# Reading an antibody interface on Dred_2155

The surface our binder covers is a patch of strands and helices on the UPF0145 protein Dred_2155 from Desulforamulus reducens, where hydrophobic and charged side chains lie close together. The binder is an antibody Fv. All structures and binding changes here come from a computational model assessing predicted interfaces, and none is measured.

Target sequence: MIITTTGIIEGKPIRQYFGLVNGEAIMGANVVRDIFASITDIVGGRSGAYESKLAHAREIALEEMTEQARRMGANAIVGVDLDYEVIREGMLMVSASGTAVQI

Starting design: VH: QVQLQQSGPRLVRPSQTLSLTCAISGDSVSSSRVVWSWIRQSPSRGLEWLGRTFYHSRWRNYYAVSVKSRITVNPDTSRNQFTLQLNSVTPEDTALYYCARDADDYDNDEYEEYWGQGTLVTVSS VL: QSALTQPASVSGSPGQSITISCTGTSSDFEGSDDISWYQQHPDKAPKVLLYDVSKRPSGVSSRFSGSKSGNTASLTISGLQAEDQADYHCSSDNGRFLLVFGGGTKLTVL

A model of the two together, with the target as the first chain:
Amino acid sequence: MIITTTGIIEGKPIRQYFGLVNGEAIMGANVVRDIFASITDIVGGRSGAYESKLAHAREIALEEMTEQARRMGANAIVGVDLDYEVIREGMLMVSASGTAVQI
Amino acid sequence: QVQLQQSGPRLVRPSQTLSLTCAISGDSVSSSRVVWSWIRQSPSRGLEWLGRTFYHSRWRNYYAVSVKSRITVNPDTSRNQFTLQLNSVTPEDTALYYCARDADDYDNDEYEEYWGQGTLVTVSS
Amino acid sequence: QSALTQPASVSGSPGQSITISCTGTSSDFEGSDDISWYQQHPDKAPKVLLYDVSKRPSGVSSRFSGSKSGNTASLTISGLQAEDQADYHCSSDNGRFLLVFGGGTKLTVL
């Protein structure tokens, strides 16, 4: 599965549009609170732990979106966008969206 | 003080829909800081989280994979409650059902979870 | 199924320390800090003992401690007391907002 933020893949024209696909991940209270608490950054591995948790949440969101596209029969997702939204103190949502296509 | 009061039938026939209600006092079901869950417990499967709902811009629902095809959790803001619907029940759905407000330590740095009193539901002919 | 694995039972004598394990098999569990432990006495709803691997809610004894290494989370009860006899459950949230419980562990105080 090819995943891209561009609307097209040069040299591989879109042959079919399957429609919108989405994935979401929600990070729990401790992750969001720790991110806010370390805005003033303490030297060391604490900032790396937050980056790792955010990367994991992005992976989950992208995986869910990709599985939806596979069930449609797509081989690529174009126009992919990632959004981050604090729902409340202790709940951060990472959303992925894109258009499932055949190339 | 948050309190959760459960109601609903204790006996349901196979193939029917199980429907339980959780009435909330001391909080609002539509509170943007709060997540509402249904959990069940049986001797054979132990504790089993079924699903949750919360309001953020719109109502959002998350359901356990094992029941996703049969479950609906419905908030009702006018009655300040949320309901569980589980379709096409079998005797394997016999369990003690709990509603809960998911834990959160936002207000006073305390981690608090609130549970209903529990409802034992038997699915039998 | 991605259930969490706990021993069915553990036992200990008053004053001893015991440890209950909770093992996941997914990479989601291995990277997750959203791990909780619950104590449940007969005929009562579960009560949260620990959250975020090792944090104690207000009012929970410091005899309860938690840790996680790789794919195994652990609850340790030090200075075991008769009233600790109960069922203990672990849970995890995998970032998909889907909660999974372990099978539970029956603790017997001898």
């Amino acid at each position: 599965m090819i995943i891209t933020t561009t609307g097209i893949i040069e040299g591989k024209p879109i042959r079919q549009y399957f429609g919108l696909v989405n994935g979401e991940a929600i990070m729990g209270a401790n992750v969001v609170r720790d991110i806010f608490a370390s805005i003033t950054d303490i030297v060391g591995g604490r900032s790396g732990a937050y980056e790792s948790k955010l990367a994991h949440a992005r992976e989950i969101a992208l995986e869910e979106m990709t599985e939806q596209a596979r069930r449609m029969g797509a081989n690529a997702i174009v126009g992919v966008d990632l959004d981050y939204e604090v729902i409340r103190e202790g709940m951060l949502m990472v959303s992925a969206s894109g258009t499932a296509v055949q190339i | 003080q948050v309190q959760l009061q459960q109601s609903g039938p204790r006996l349901v026939r196979p193939s029917q829909t199980l429907s339980l209600t959780c009435a909330i006092s001391g909080d609002s079901v539509s509170s943007s800081r709060v997540v509402w869950s249904w959990i069940r417990q049986s001797p054979s499967r132990g504790l089993e989280w079924l699903g949750r709902t919360f309001y953020h811009s719109r109502w959002r629902n998350y359901y356990a994979v094992s029941v996703k095809s049969r479950i609906t959790v419905n908030p009702d803001t006018s009655r300040n409650q949320f309901t569980l619907q589980l379709n096409s029940v079998t005797p394997e759905d016999t369990a003690l059902y709990y509603c809960a407000r998911d834990a959160d330590d936002y207000d006073n740095d305390e981690y608090e979870e609130y549970w209903g009193q529990g409802t034992l539901v038997t699915v039998s002919s | 199924q991605s259930a969490l694995t706990q021993p069915a039972s553990v036992s200990g004598s008053p004053g001893q320390s015991i440890t209950i394990s909770c093992t996941g098999t997914s990479s989601d569990f291995e990277g997750s800090d959203d791990i909780s432990w619950y104590q449940q006495h007969p005929d009562k709803a579960p009560k949260v003992l620990l959250y975020d691997v090792s944090k104690r809610p207000s009012g929970v004894s410091s005899r309860f401690s938690g840790s996680k290494s790789g794919n195994t989370a652990s609850l340790t009860i030090s200075g075991l007391q008769a009233e600790d006899q109960a069922d203990y459950h672990c849970s995890s949230d995998n970032g998909r907002f889907l909660l999974v419980f372990g099978g539970g562990t029956k603790l017997t105080v001898l």

Numbering is sequential along each chain, and binder residues are marked heavy or light. The baseline is the best design so far.

## The central loops and the target's strands

Problem 1. Is heavy F54M/light D52H harmful or helpful?

Solution. Neither, apparently: predicted binding stays equally poor. Neither design has a reliable placement on the target, so there are no contacts to interpret.

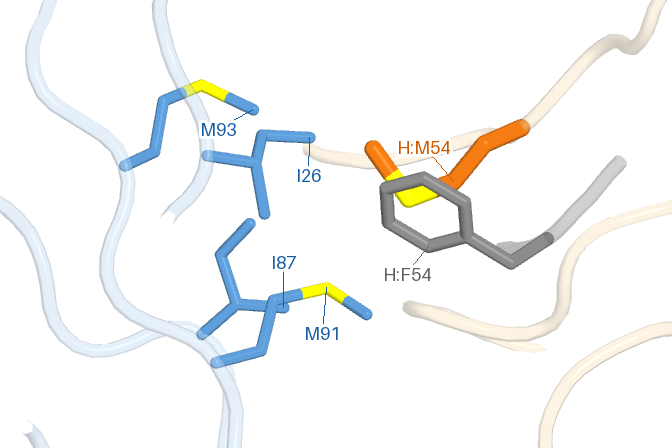
Heavy F54M with target Ile26, Ile87, Met91 and Met93; the old side chain is gray, the new orange and target residues blue. The close-ups each come from a single predicted structure, whose polar contacts are dashed; some don't hold up in repeat predictions, and the text doesn't count them.

Problem 2. Which is predicted to bind more tightly, heavy H56S/Y106E or the baseline?

Solution. Neither; they look equally poor. The model still cannot place the antibody with confidence.

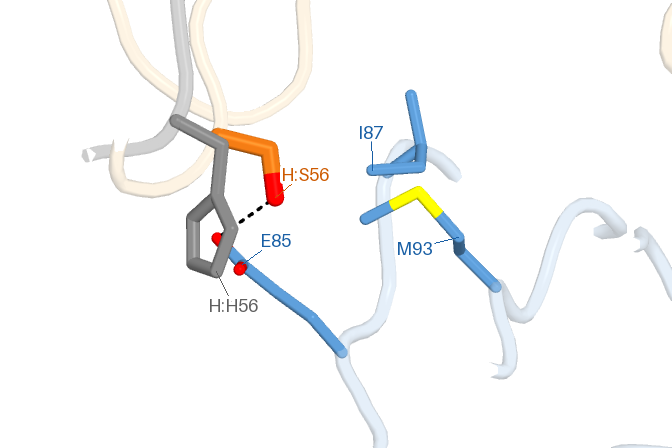
Heavy H56S, with the old binder overlaid on the new pose, and target Glu85, Ile87 and Met93.

Problem 3. How would you characterise the outcome of heavy Y106D/light G95P?

Solution. Greatly improved predicted binding, and this becomes the baseline. A credible pose appears, in which light Pro95 packs against target Ile60 and forms a backbone-to-backbone hydrogen bond with target Ile26. Proline restricts the backbone and may hold the loop in a suitable shape. Heavy Asp106 makes no lasting contact, although the paired edits prevent us from assigning credit.

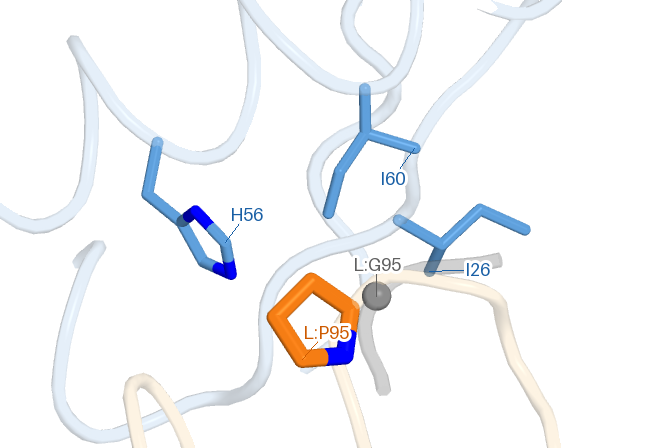
Light G95P with target Ile26, His56 and Ile60.

Problem 4. Does heavy V35E/light R96N help or harm?

Solution. It harms predicted binding severely, and we keep the baseline. Heavy Val35 packs against target Met91, while light Arg96 rests on target Ile60 and forms a salt bridge with target Glu63. With the edits, the pose becomes unreliable. A charge beside methionine, the loss of the arginine, or both could be responsible.

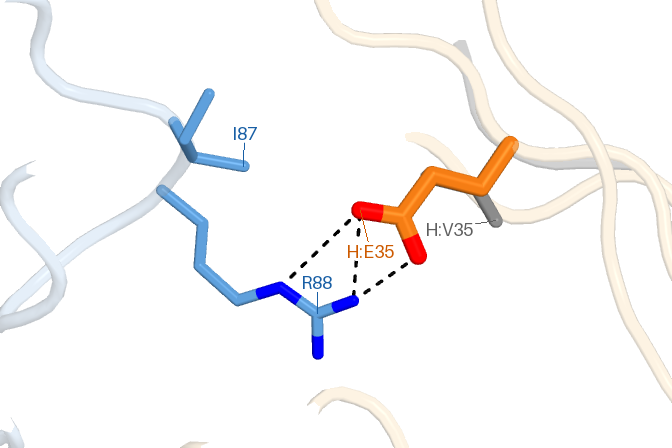
Heavy V35E, with the old binder overlaid on the new pose, and target Ile87 and Arg88.

Problem 5. Compare heavy D104Y/light D93E with the baseline: which should bind more tightly?

Solution. The variant, by prediction, and both edits carry forward. Heavy Asp104 packs only against target Arg88, whereas the tyrosine also reaches target Glu89. A broad, uncharged ring plausibly suits these oppositely charged neighbours. Light position 93 has no stable contact either way, and light Asp33 loses a backbone hydrogen bond to target Asn30.

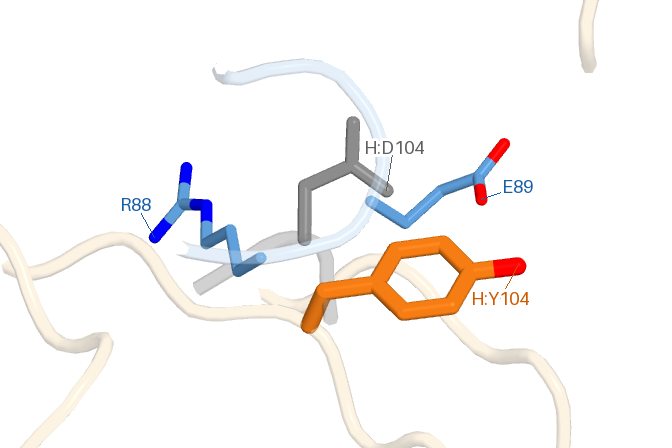
Heavy D104Y with target Arg88 and Glu89.

## Around CDR-H1 and CDR-L1

Problem 6. What is the binding outcome of heavy R33G/S57K?

Solution. Essentially unchanged in the model, so the baseline stays. Heavy Gly33 keeps the backbone hydrogen bond to target Arg88 but gives up packing there. Heavy Lys57 gains a salt bridge with target Glu85, while heavy Asp102 loses its bonds to target Arg88. Gains and losses may cancel.

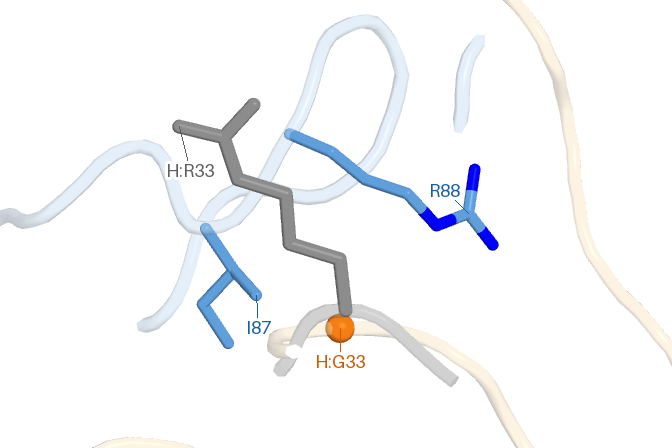
Heavy R33G with target Ile87 and Arg88.

Problem 7. Is heavy R33G/light G31F helpful or harmful?

Solution. Neither, the model suggests, and we keep neither edit. Heavy Gly33 again retains only the backbone bond. Light position 31 trades a backbone hydrogen bond to target Lys53 for packing against target Ser52, Lys53 and His56, with no evident net benefit.

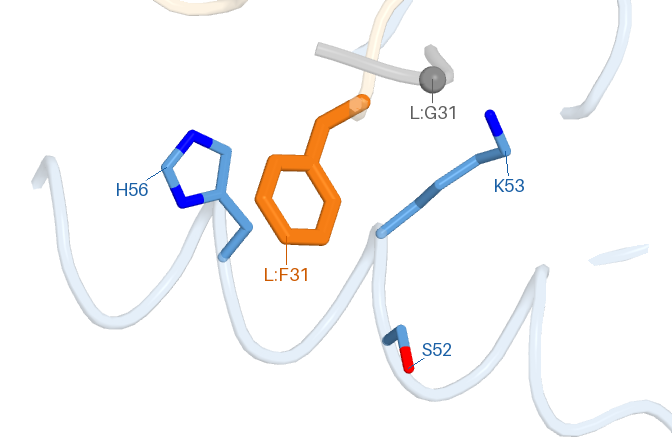
Light G31F with target Ser52, Lys53 and His56.

Problem 8. Which should bind more tightly, heavy V29I/light G31F or the baseline?

Solution. Their predictions look equivalent, so the baseline stands. Heavy position 29 has no lasting contact before or after. Light Phe31 loses the bond to target Lys53 and this time only grazes target His56, suggesting that the ring has no settled seat.

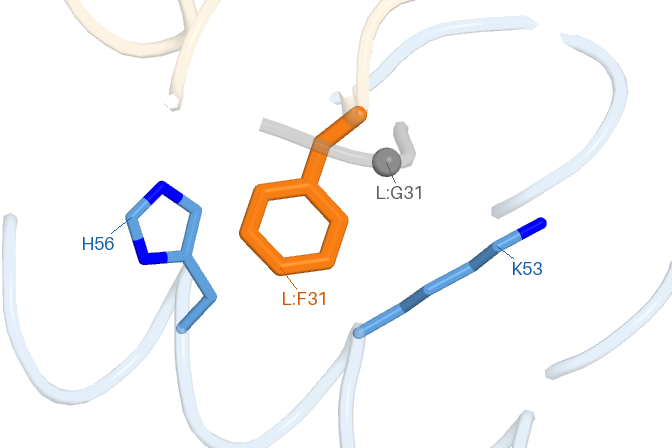
Light G31F with target Lys53 and His56.

Problem 9. How would you describe the outcome of heavy V35I/light E93D?

Solution. Predicted binding is about the same, and the pair is set aside. The larger heavy Ile35 keeps valine's packing against target Met91 and adds target Arg88. Light position 93 still makes no steady contact. Tolerance of this reversal hints that heavy Tyr104 drives the gain in trial 5.

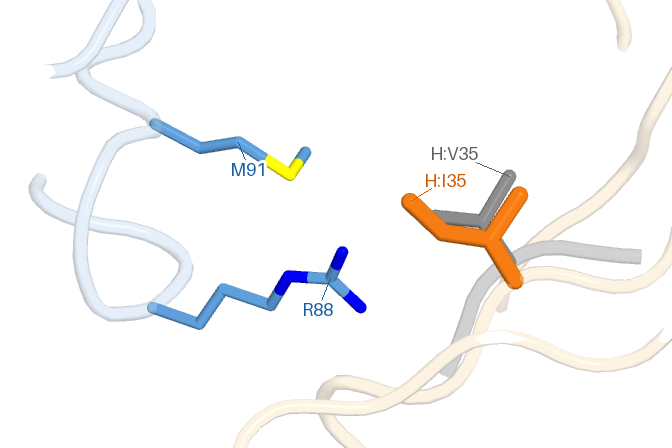
Heavy V35I with target Arg88 and Met91.

Problem 10. Does light E30G/S32G harm or help?

Solution. Neither, by prediction; the baseline remains. Light Glu30 only brushes target His56 and Ile60, and light Ser32 target Gly28 and Val31. The glycines lose these touches, which probably contribute little.

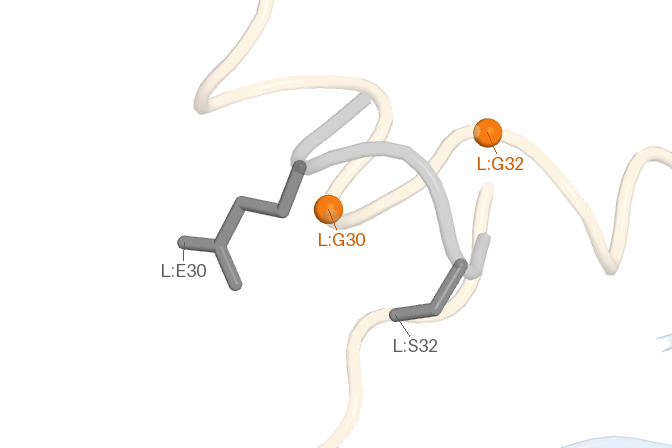
Light E30G/S32G, with the old binder overlaid on the new pose and no target residue near enough to draw.

## CDR-H2, CDR-H1 and the hydrophobic patch

Problem 11. Set heavy F54W/light G31E beside the baseline: which should bind more tightly?

Solution. Neither; the model rates them alike, so nothing carries forward. Heavy Phe54 packs against target Ile26 and Met91, while the bulkier tryptophan covers target Ile87, Met91 and Met93 in a shifted pose. Light Glu31 loses the bond to target Lys53 and merely skims target His56. Contacts seem to be redistributed without profit.

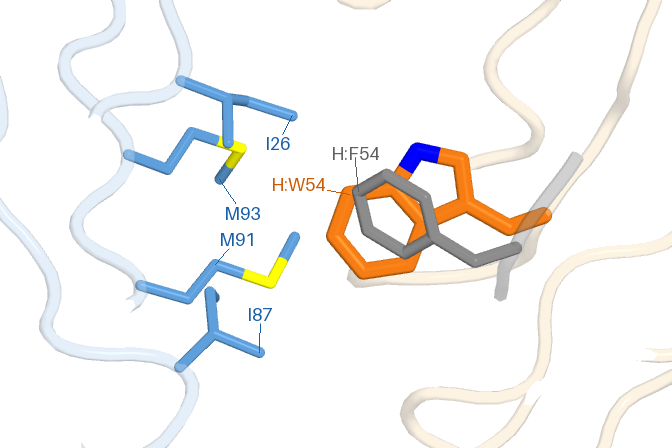
Heavy F54W with target Ile26, Ile87, Met91 and Met93.

Problem 12. What happens to binding with heavy H56S/light S32Y?

Solution. It is predicted to weaken, and the pair is dropped. Heavy Ser56 preserves histidine's hydrogen bond to target Glu85 but loses its packing against target Glu85 and Ile87. Light Tyr32 finds no stable contact, and heavy Tyr62 loses its hydrogen bond to target Glu24. The histidine ring may matter, though its effect is not isolated.

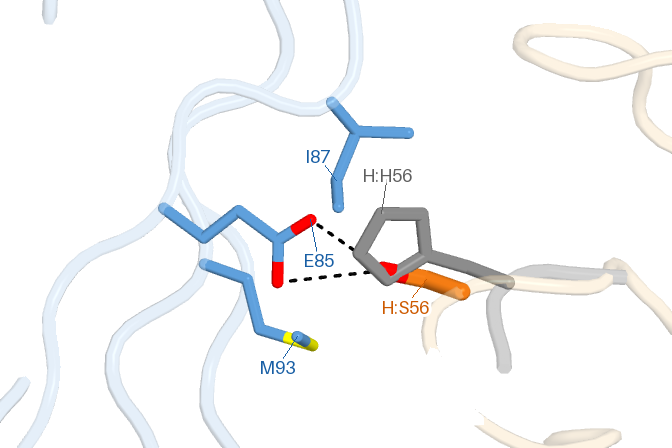
Heavy H56S with target Glu85, Ile87 and Met93.

Problem 13. Is heavy R33G/V35I harmful or helpful?

Solution. Slightly helpful in the prediction, and this becomes the baseline. Heavy Gly33 keeps the backbone bond to target Arg88 without arginine's packing, and heavy Ile35 stays against target Met91. Heavy Phe54 exchanges target Met91 for Ile87. Both edits appear in neutral pairs earlier, and the contacts do not clearly explain this small gain.

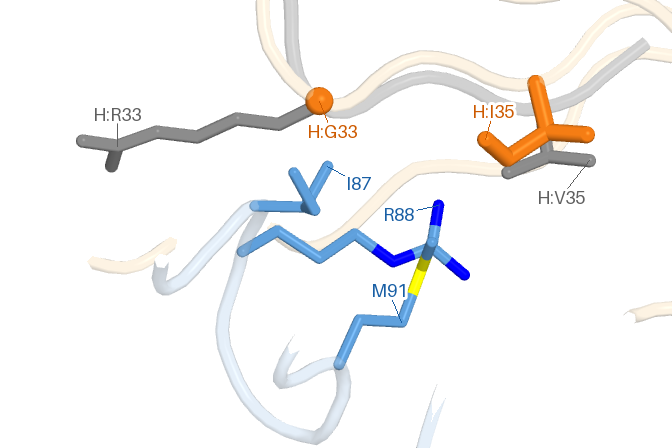
Heavy R33G/V35I with target Ile87, Arg88 and Met91.

## CDR-H3 and the light-chain loops

Problem 14. Which should bind more tightly, heavy D106Y/light D33K or the baseline?

Solution. Neither, according to the model, so the baseline holds. Heavy Asp106 hardly reaches target Glu89, whereas tyrosine packs against it and hydrogen-bonds to its backbone. Light Lys33 keeps the packing against target Asn30, adding a backbone bond there and a salt bridge with target Asp34. Why these additions bring no gain is unclear. Tolerance of the restored tyrosine does point toward light Pro95 as the main contributor in trial 3.

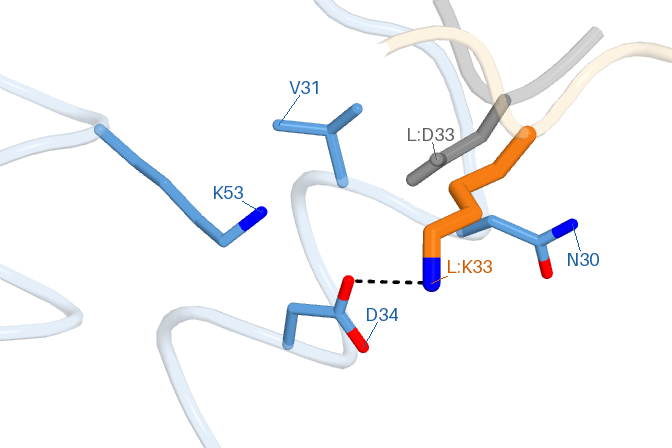
Light D33K with target Asn30, Val31, Asp34 and Lys53.

Problem 15. How would you characterise heavy D102E/light L98R?

Solution. Impaired predicted binding; we retain the baseline. Heavy Glu102 keeps aspartate's salt bridge with target Arg88, but the backbone bonds to that residue from heavy positions 102 and 33 disappear. The longer acid may fit less well. Light position 98 has no steady contact either way, yet could act indirectly.

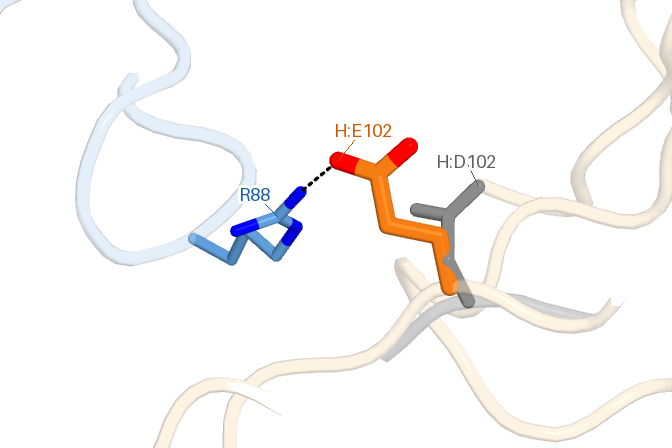
Heavy D102E with target Arg88.

Problem 16. Does heavy D102E/Y104D help or harm?

Solution. It apparently harms predicted binding and is not kept. Heavy Glu102 loses both bonds to target Arg88, and heavy Asp104 packs against that arginine without reaching target Glu89. Either loss could contribute, in line with trials 5 and 15.

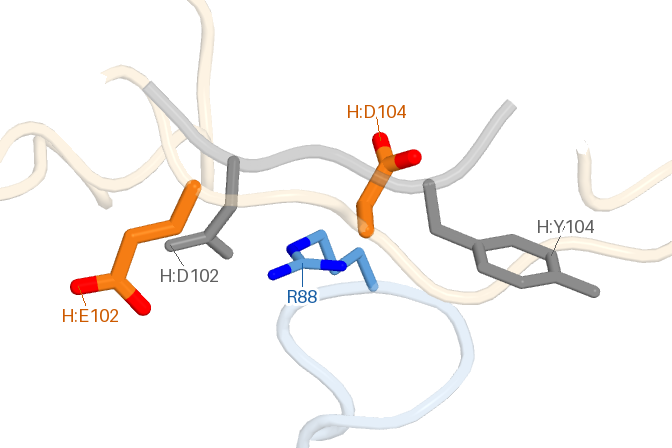
Heavy D102E/Y104D, with the old binder overlaid on the new pose, and target Arg88.

## The whole interface

The best design comes from trial 13 and carries heavy R33G/V35I/D104Y/Y106D and light D93E/G95P. Its predicted binding is far better than the start's, with moderate confidence in the interface.

Final design: VH: QVQLQQSGPRLVRPSQTLSLTCAISGDSVSSSGVIWSWIRQSPSRGLEWLGRTFYHSRWRNYYAVSVKSRITVNPDTSRNQFTLQLNSVTPEDTALYYCARDAYDDDNDEYEEYWGQGTLVTVSS VL: QSALTQPASVSGSPGQSITISCTGTSSDFEGSDDISWYQQHPDKAPKVLLYDVSKRPSGVSSRFSGSKSGNTASLTISGLQAEDQADYHCSSENPRFLLVFGGGTKLTVL

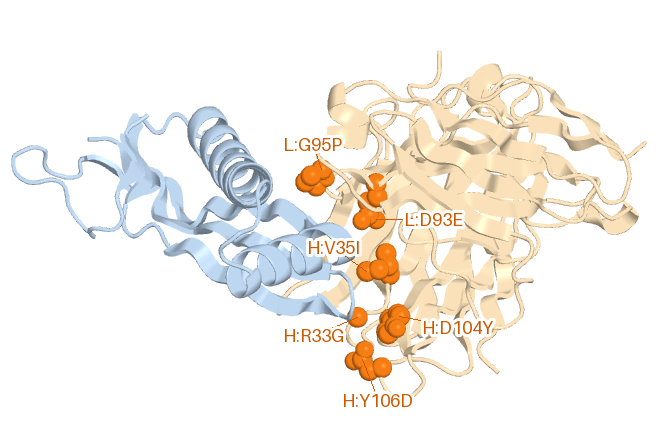
The whole complex, with the target pale blue, the binder pale orange and side chains that differ from the start as orange spheres.

So what does this target want? The predictions favor proline at light 95, against target Ile26 and Ile60, with light Arg96 reaching target Glu63. They favor hydrophobic side chains at heavy 35, heavy 54 and light 97 over target Ile26, Ile87 and Met91, and a polar ring at heavy 56 beside target Glu85. Heavy Arg58, Arg60 and Tyr62 supply partners for target Glu24. Around target Arg88 and Glu89, they favor a short acid at heavy 102 and tyrosine at heavy 104, while heavy 33 can work through its backbone alone.

Because the edits come in pairs, the cautions do too. The predictions disfavor heavy V35E/light R96N most strongly, and also heavy H56S/light S32Y and both pairs containing heavy D102E. Extra contacts from CDR-L1 bring no clear predicted reward.